The target is a 5'-deoxynucleotidase from Nitrososphaeria: MGRKKKTDLTPFFQHVLRLKHVKRAGWISRAQIGNPESVADHSYSVCAISMALSDILGLNTERVMKMAILHDLPESIVGDFVPGEVTKKKKRAEENNAIETILRSIPPCIRSDYKGIWLEYLLNKTDIARLVHTVDKLEMALQARQYVSEGYPKHLLAQFLDFPKKYMMNYKHEIISQIQNALKPRRPK

The starting design is a 66-residue minibinder: DDDDDDEFLEKLAKLFEEAAKTGDKKAFKELRKFAKQDPFMDKLVKDLDDDMLKDIFKHMEKNNLN

Computed backbone of the complex, before any changes:
């Protein structure tokens, strides 16, 4: 008597919780920060910053926030890759496999929506996807500045402090000014 | 720099843009055919109907972030 396959959300909840224990690998390997933020900490920040910028820009903030929450969820399975650790093709293949596994526990109608959001994120051709990708990089630069302000060596963090202008080229000057102001060095005291 | 070197996704995104501009069934068929070169992308695109794909394209055409 198998009518409908019952969805069990427990695996999805467990992946969400596991993300709290995945450390941001770049801080460890490139900046020698022994107990850095988790990927969940990073994902929260990306979501919160994207939410505010999305509201200012008049985008679909619900979809922006869903995309931000989903974008690093595969790291609950594959861990956090530092830049250059694997090829982009291999990283994409592993993250795609992981998101497929994670979303298997989501009800089919919601699963299709989340798969669409993941596809939109990967293609990176909508204003929503561009914002989340931009904020992902912005958050890293802001976090690096926070570590400098906490006394970590600036010379080890320098590679993370630069936020290339190419990530800002698609925004109105008002948003660019807000981002540039947030990235200004803070004077040590 | 590995982040800049994903030619497959760039070409797939161009096919999505073309499908959005035309709305043509042939354009959607072509993008699905191209997606078959990557097994995960093939499965991902198969799980989405044309209306879901069109929703993604709506967001690509309507916003002016520049």

The site is a mostly helical face of the target, where Leu119, Leu122 and Leu123 form a nonpolar patch among charged residues such as Lys88, Arg92, Glu100, Lys115 and Lys125. All structures and outcomes here come from computer prediction, with nothing measured in an assay. Each step edits the working design, the best so far, and is judged against it.

## Step 1: M52D/L65N

Q: The binder's Met52 grazes the target's Ser112. Its Leu65 rests on the target's Leu57, Asp127 and Tyr171 and shares a backbone hydrogen bond with Lys172. Is M52D/L65N predicted to bind better or worse?

A: Better, and it becomes the working design. Asp52 still grazes Ser112, and Asn65 has no lasting partner. Elsewhere, the binder's Asp2 hydrogen-bonds to the backbone of the target's Lys88, and Asp5 replaces Asp6 in a salt bridge to the target's Arg92. That rearrangement may help, but neither edit can be credited alone.

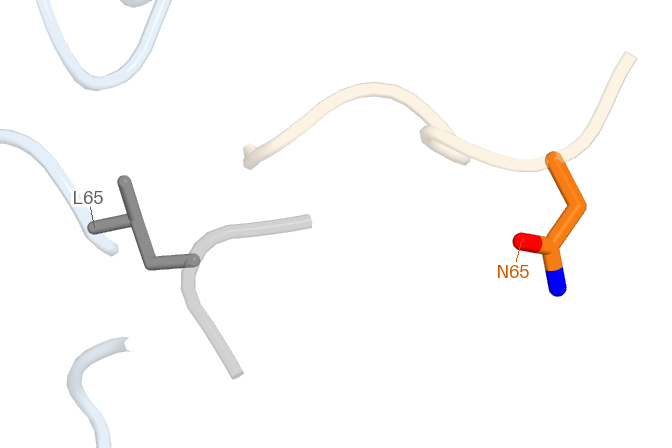
L65N is shown with the old binder laid onto the new pose, old side chain gray and new orange; target residues, blue in these close-ups, are too distant to appear. Here and below, any dashes link polar atoms that lie close in one sampled model; the text counts only contacts that most of the models share.

## Step 2: D5Y

Q: The binder's Asp5 lies against the target's Lys89 and forms a salt bridge with Arg92. Which bin does D5Y fall into: stronger, weaker or unchanged predicted binding?

A: Weaker. Tyr5 touches both residues but has no charge, and the binder's Asp38 also loses its bridge to Arg92. This basic patch probably favors a carboxylate over a ring.

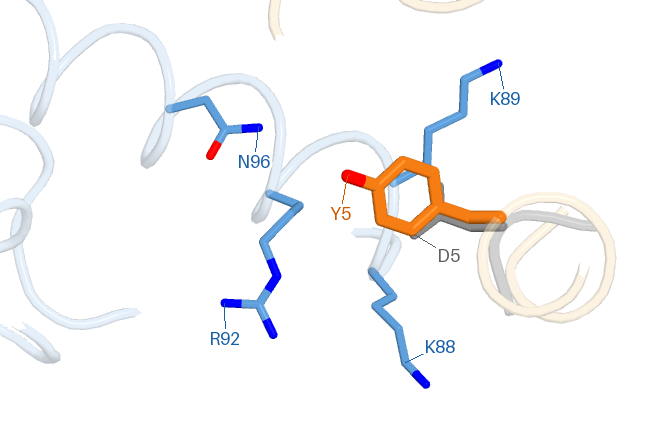
D5Y is shown with the target's Lys88, Lys89, Arg92 and Asn96.

## Step 3: L44Q/L48I

Q: The binder's Leu44 sits against the target's Lys115 and Trp118, and Leu48 against Ser112. How does predicted affinity change with L44Q/L48I?

A: It falls sharply. The binder moves, Gln44 only brushes the target's Glu100 and Lys115, and Ile48 keeps no regular contact. A polar amide plausibly suits the surface by Trp118 poorly, though the two edits are not separated here.

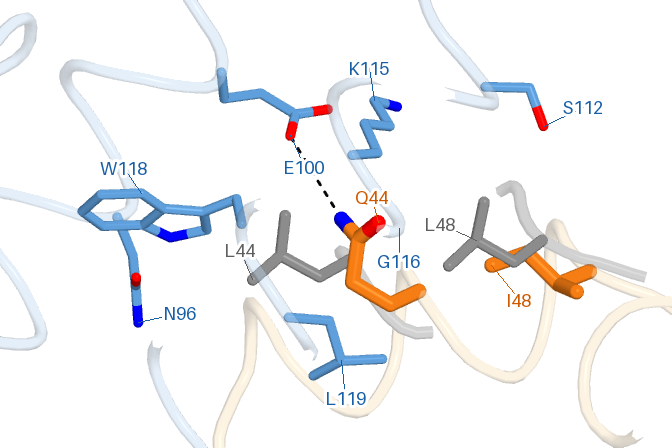
L44Q/L48I is shown with target residues including Glu100, Ser112, Lys115 and Trp118.

## Step 4: D5S/L12D

Q: The binder's Asp5 engages the target's Lys89 and Arg92, while Leu12 leans on Leu123. Should we expect D5S/L12D to bind better or worse?

A: Far worse in the prediction, which cannot place the binder reliably. There are no trustworthy contacts to read, but removing a salt bridge and putting a charge beside a leucine could both be costly.

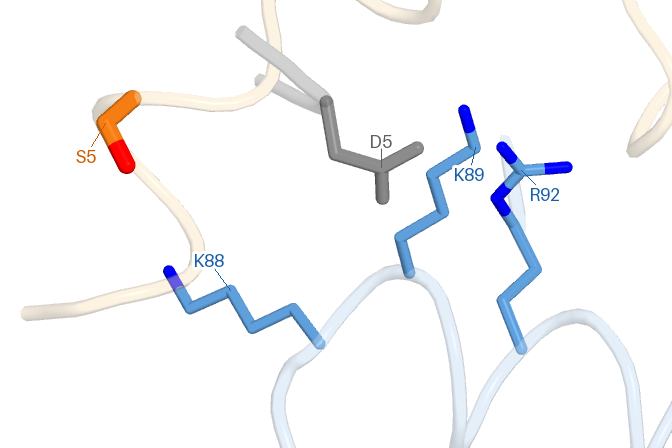
D5S is shown with the variant laid onto the earlier design's pose, beside the target's Lys88, Lys89 and Arg92.

## Step 5: L48I/D52F

Q: The binder's Leu48 rests on the target's Ser112, which Asp52 just reaches. Does L48I/D52F sort as a stronger, weaker or unchanged binder in the model?

A: A weaker predicted binder. Ile48 skims the target's Lys115, Gly116 and Leu119, and Phe52 skims Ser112 and Asp113. The binder's Asp2 and Asp6 lose their polar links to the target's Lys88. A phenyl ring may gain little beside serine and aspartate, but either edit could contribute.

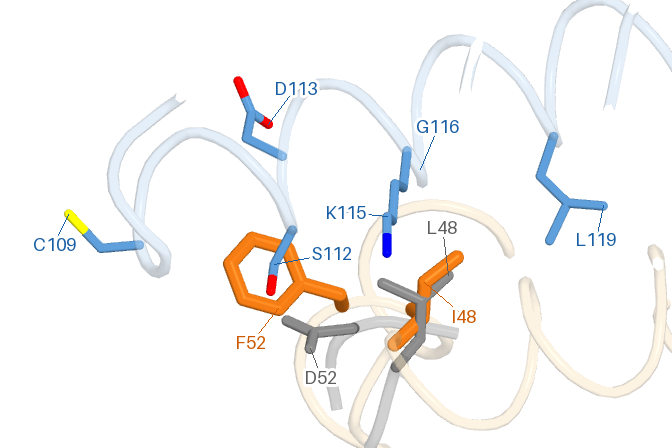
L48I/D52F is shown with target residues including Ser112, Asp113, Lys115 and Leu119.

## Step 6: K43R

Q: The binder's Lys43 lies against the target's Glu100, near the like charge of Arg104. What does K43R do to predicted affinity?

A: It lowers it. Arg43 stays on Glu100 and adds a hydrogen bond to the target's Asn97, while the binder's Phe57 leaves the target's Lys125. The local contacts do not explain the drop.

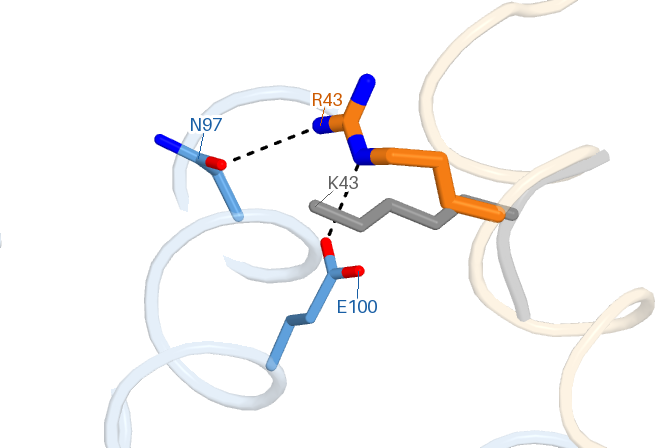
K43R is shown with the target's Asn97 and Glu100.

## Step 7: D6P

Q: The binder's Asp6, in the first helix, forms a salt bridge with the target's Lys88. Before ordering D6P, would you expect better or worse binding?

A: Predicted binding drops. The binder settles differently, Pro6 hardly reaches Lys88, and the binder's Asp2 lets go of that lysine too. Proline lacks both the charge and a backbone NH, so it likely removes the ion pair and disturbs the helix.

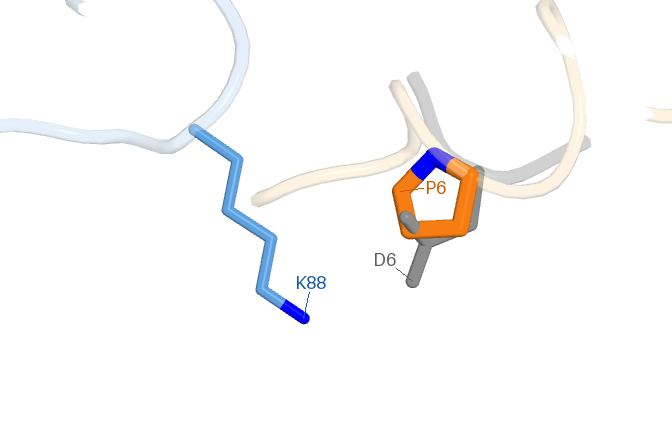
D6P is shown with the target's Lys88.

## Step 8: L48F

Q: The binder's Leu48, in a loop, contacts the target's Ser112. Where does L48F belong: stronger, weaker or unchanged predicted binding?

A: Weaker. Phe48 covers the target's Ser112, Lys115 and Gly116, but the binder's Met41 and Ile56 come off the target's Leu119, and Leu44 comes off Trp118. The ring may be bulky enough to prop its neighbors away.

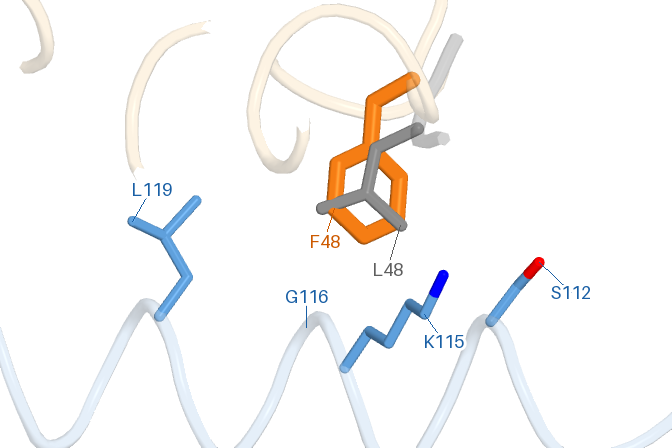
L48F is shown with the target's Ser112, Lys115, Gly116 and Leu119.

## Step 9: D5L/I56S

Q: The binder's Asp5 meets the target's Lys89 and pairs with Arg92, while Ile56 spans Gly116, Leu119 and Glu120. How does predicted affinity respond to D5L/I56S?

A: It falls. Leu5 lies along the target's Lys88, Lys89 and Arg92 without a salt bridge, and Ser56 reaches only Gly116. The lost charge, the lost nonpolar cover or both could be responsible.

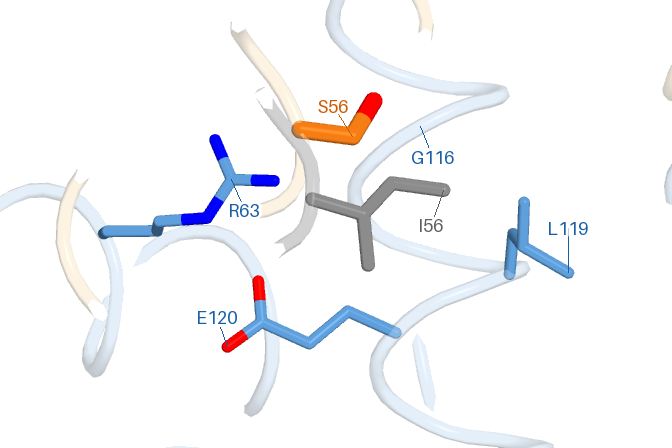
I56S is shown with the target's Arg63, Gly116, Leu119 and Glu120.

## Step 10: D38E

Q: The binder's Asp38 reaches from a loop to form a salt bridge with the target's Arg92. Is D38E modelled as binding better or worse?

A: Worse. Glu38 keeps the bridge and also touches the target's Lys89, but the binder's Asp6 loses its bridge to Lys88 and Phe8 leaves Arg92. The extra methylene may unsettle this cluster even though the charge is preserved.

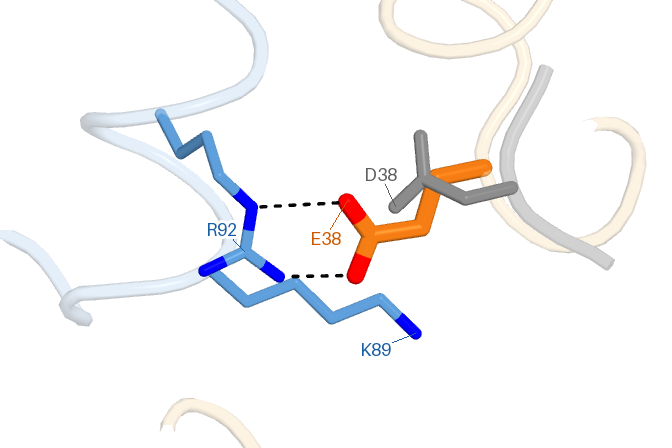
D38E is shown with the target's Lys89 and Arg92.

## Step 11: L44V/F57L

Q: The binder's Leu44 contacts the target's Lys115 and Trp118, and Phe57 covers Leu123, Lys125 and Thr126. Is L44V/F57L a stronger, weaker or unchanged binder by prediction?

A: A weaker one. The binder repositions, Val44 meets Lys115 and Leu119 but misses Trp118, and Leu57 has no consistent target partner. Both side chains shrink and plausibly lack the reach, though their separate costs are unknown.

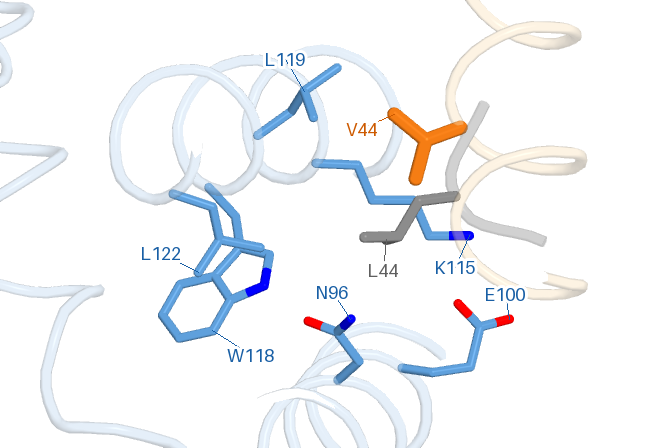
L44V is shown with target residues including Lys115, Trp118 and Leu119.

## Step 12: E10Y/D38R

Q: The binder's Glu10 forms a salt bridge with the target's Lys125, and Asp38 forms one with Arg92. What happens to predicted affinity with E10Y/D38R?

A: It falls steeply. Tyr10 merely rests on Lys125, and Arg38 brings positive charge close to the target's Lys89. The binder is displaced, and its Phe16 leaves the target's Leu119 and Leu123. Losing both ion pairs while adding repulsion is the likely cause.

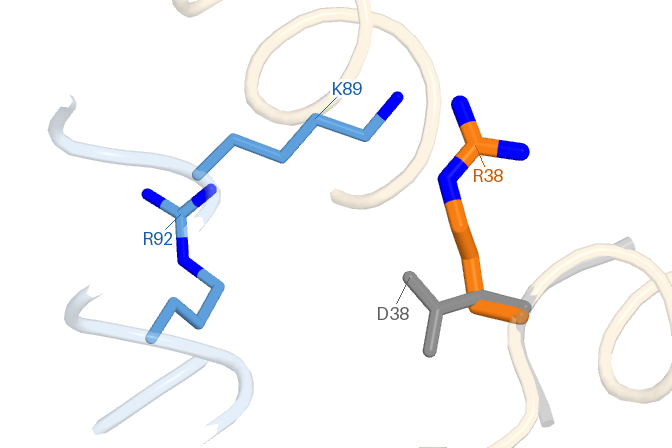
D38R is shown with the target's Lys89 and Arg92.

## Step 13: K43H

Q: The binder's Lys43 touches the target's Glu100 and sits near Arg104. If you ordered K43H, would you expect better or worse binding?

A: The prediction is worse. His43 touches Glu100 and hydrogen-bonds to it, yet the binder's Phe57 again leaves the target's Lys125. As with arginine, a new hydrogen bond brings no net gain, and the reason is unclear.

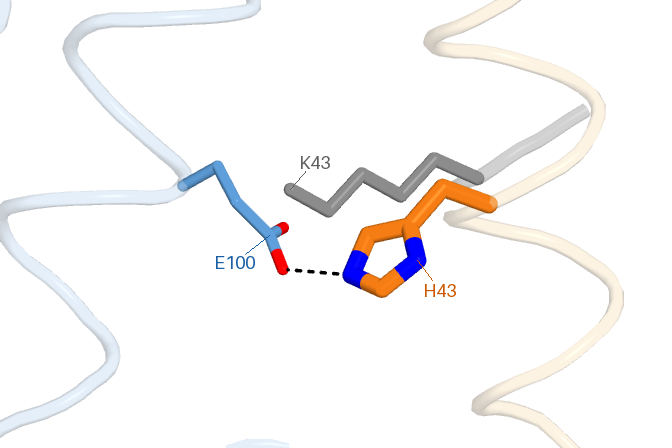
K43H is shown with the target's Glu100.

## Step 14: F16L

Q: The binder's Phe16 rests on the target's Leu119 and Leu123. Which bin fits F16L: stronger, weaker or unchanged predicted binding?

A: Stronger, so F16L joins the working design. Leu16 makes only light contact with those leucines. The binder's Met41 trades the target's Leu119 for Leu122, Leu48 gains Gly116 as Ile56 loses it, and Phe40 gains Asn96. The smaller side chain may let its neighbors settle more comfortably.

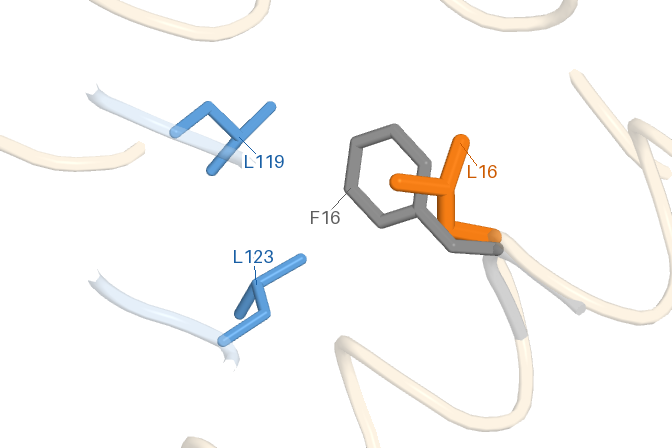
F16L is shown with the target's Leu119 and Leu123.

## Step 15: E10L/A13L

Q: The binder's Glu10 pairs with the target's Lys125, and Ala13 fits against Leu123 and Lys125. How does E10L/A13L change predicted affinity?

A: It falls a long way. Leu10 only grazes Lys125, Leu13 keeps alanine's partners, and the binder sits differently. The missing salt bridge, crowding at position 13 or both may be at fault.

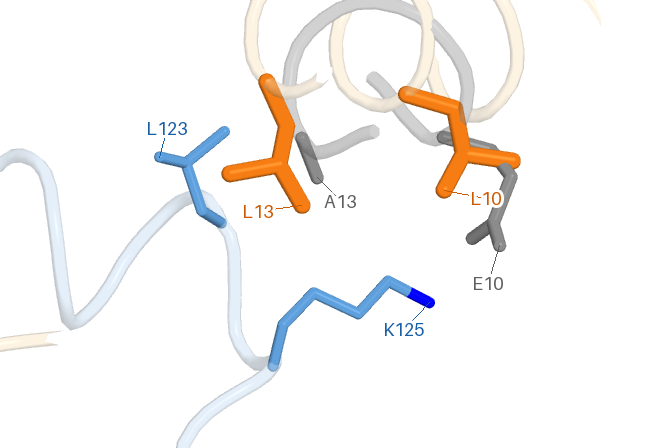
E10L/A13L is shown with the target's Leu123 and Lys125.

## Step 16: D5N/L12M

Q: The binder's Asp5 contacts the target's Lys89 and bridges to Arg92, and Leu12 touches Leu123. Is D5N/L12M expected to bind better or worse?

A: Worse, in the model. Asn5 just brushes the target's Lys88, Met12 just brushes Leu123, and the binder's Asp2 and Asp6 lose their polar links to Lys88. Asparagine resembles aspartate without the charge, which again suggests that charge matters here, although L12M may contribute.

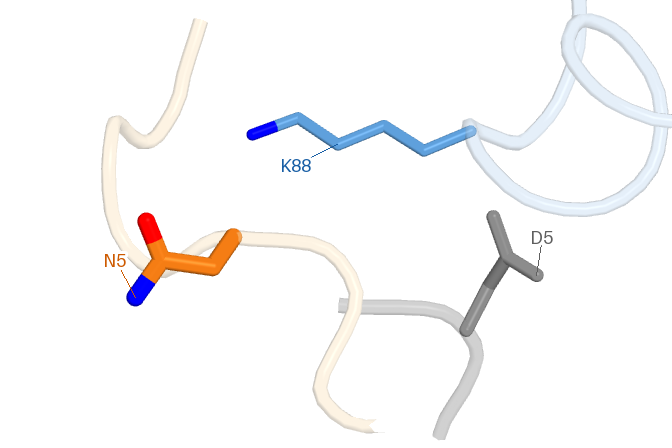
D5N is shown with the old binder laid onto the new pose, beside the target's Lys88.

## Step 17: L48I

Q: The binder's Leu48 now contacts the target's Ser112, Lys115 and Gly116. Does L48I sort as stronger, weaker or unchanged in predicted binding?

A: Stronger, and it is carried forward. Ile48 keeps Lys115 and Gly116 and adds the target's Leu119, while the backbone of the binder's Asp49 hydrogen-bonds to Ser112. Branching nearer the backbone may seat this loop better. The same edit appears in the losses of steps 3 and 5, so either its partners there outweigh it or its benefit depends on F16L.

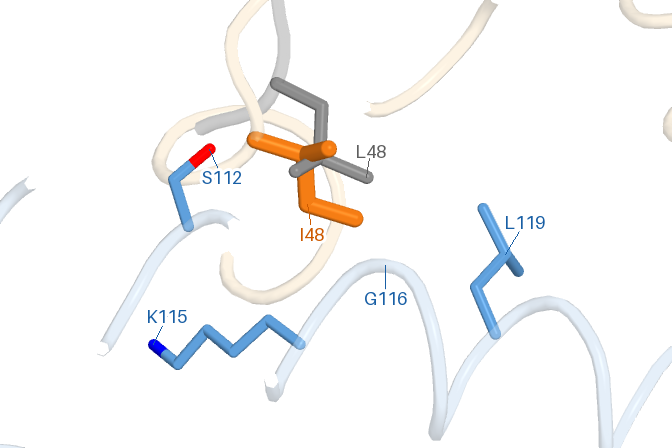
L48I is shown with the target's Ser112, Lys115, Gly116 and Leu119.

## The resulting design

The best design overall carries F16L/L48I/M52D/L65N and is predicted to bind far better than the start, with a confidently modelled interface.

Its sequence is: DDDDDDEFLEKLAKLLEEAAKTGDKKAFKELRKFAKQDPFMDKLVKDIDDDDLKDIFKHMEKNNNN

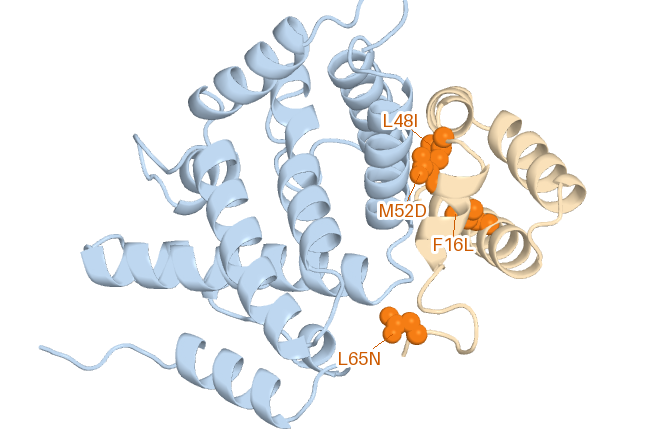
The whole final complex is shown with the target pale blue, the binder pale orange and the side chains that differ from the start as orange spheres.

## What this target wants

The predictions favor acidic side chains facing the target's basic residues. The binder's Asp2 and Asp6 hold the target's Lys88, Asp5 and Asp38 pair with Arg92, and Glu10 pairs with Lys125. Every variant that removes one of these salt bridges by editing its acid fares worse, and at position 38 even glutamate is disfavored.

In the middle, they favor nonpolar side chains of fitting size. The binder's Leu44, Ile48 and Ile56 surround the target's Leu119, Leu9 and Ala13 meet Leu123, and Phe57 covers Lys125 and Thr126. Leucine beats phenylalanine at position 16, and position 48 does best with isoleucine alongside Leu16. At the edges, polar residues fit: in the final model the binder's Asp52 hydrogen-bonds to the target's Ser112, and Asn65 to Asp127.

The predictions argue against proline at binder position 6, phenylalanine at 48, and arginine or histidine in place of Lys43. On the less direct evidence of paired edits, they also discourage positive charge at 38, polar residues at 12, 44 and 56, smaller side chains at 44 and 57, and added bulk at 13 and 52.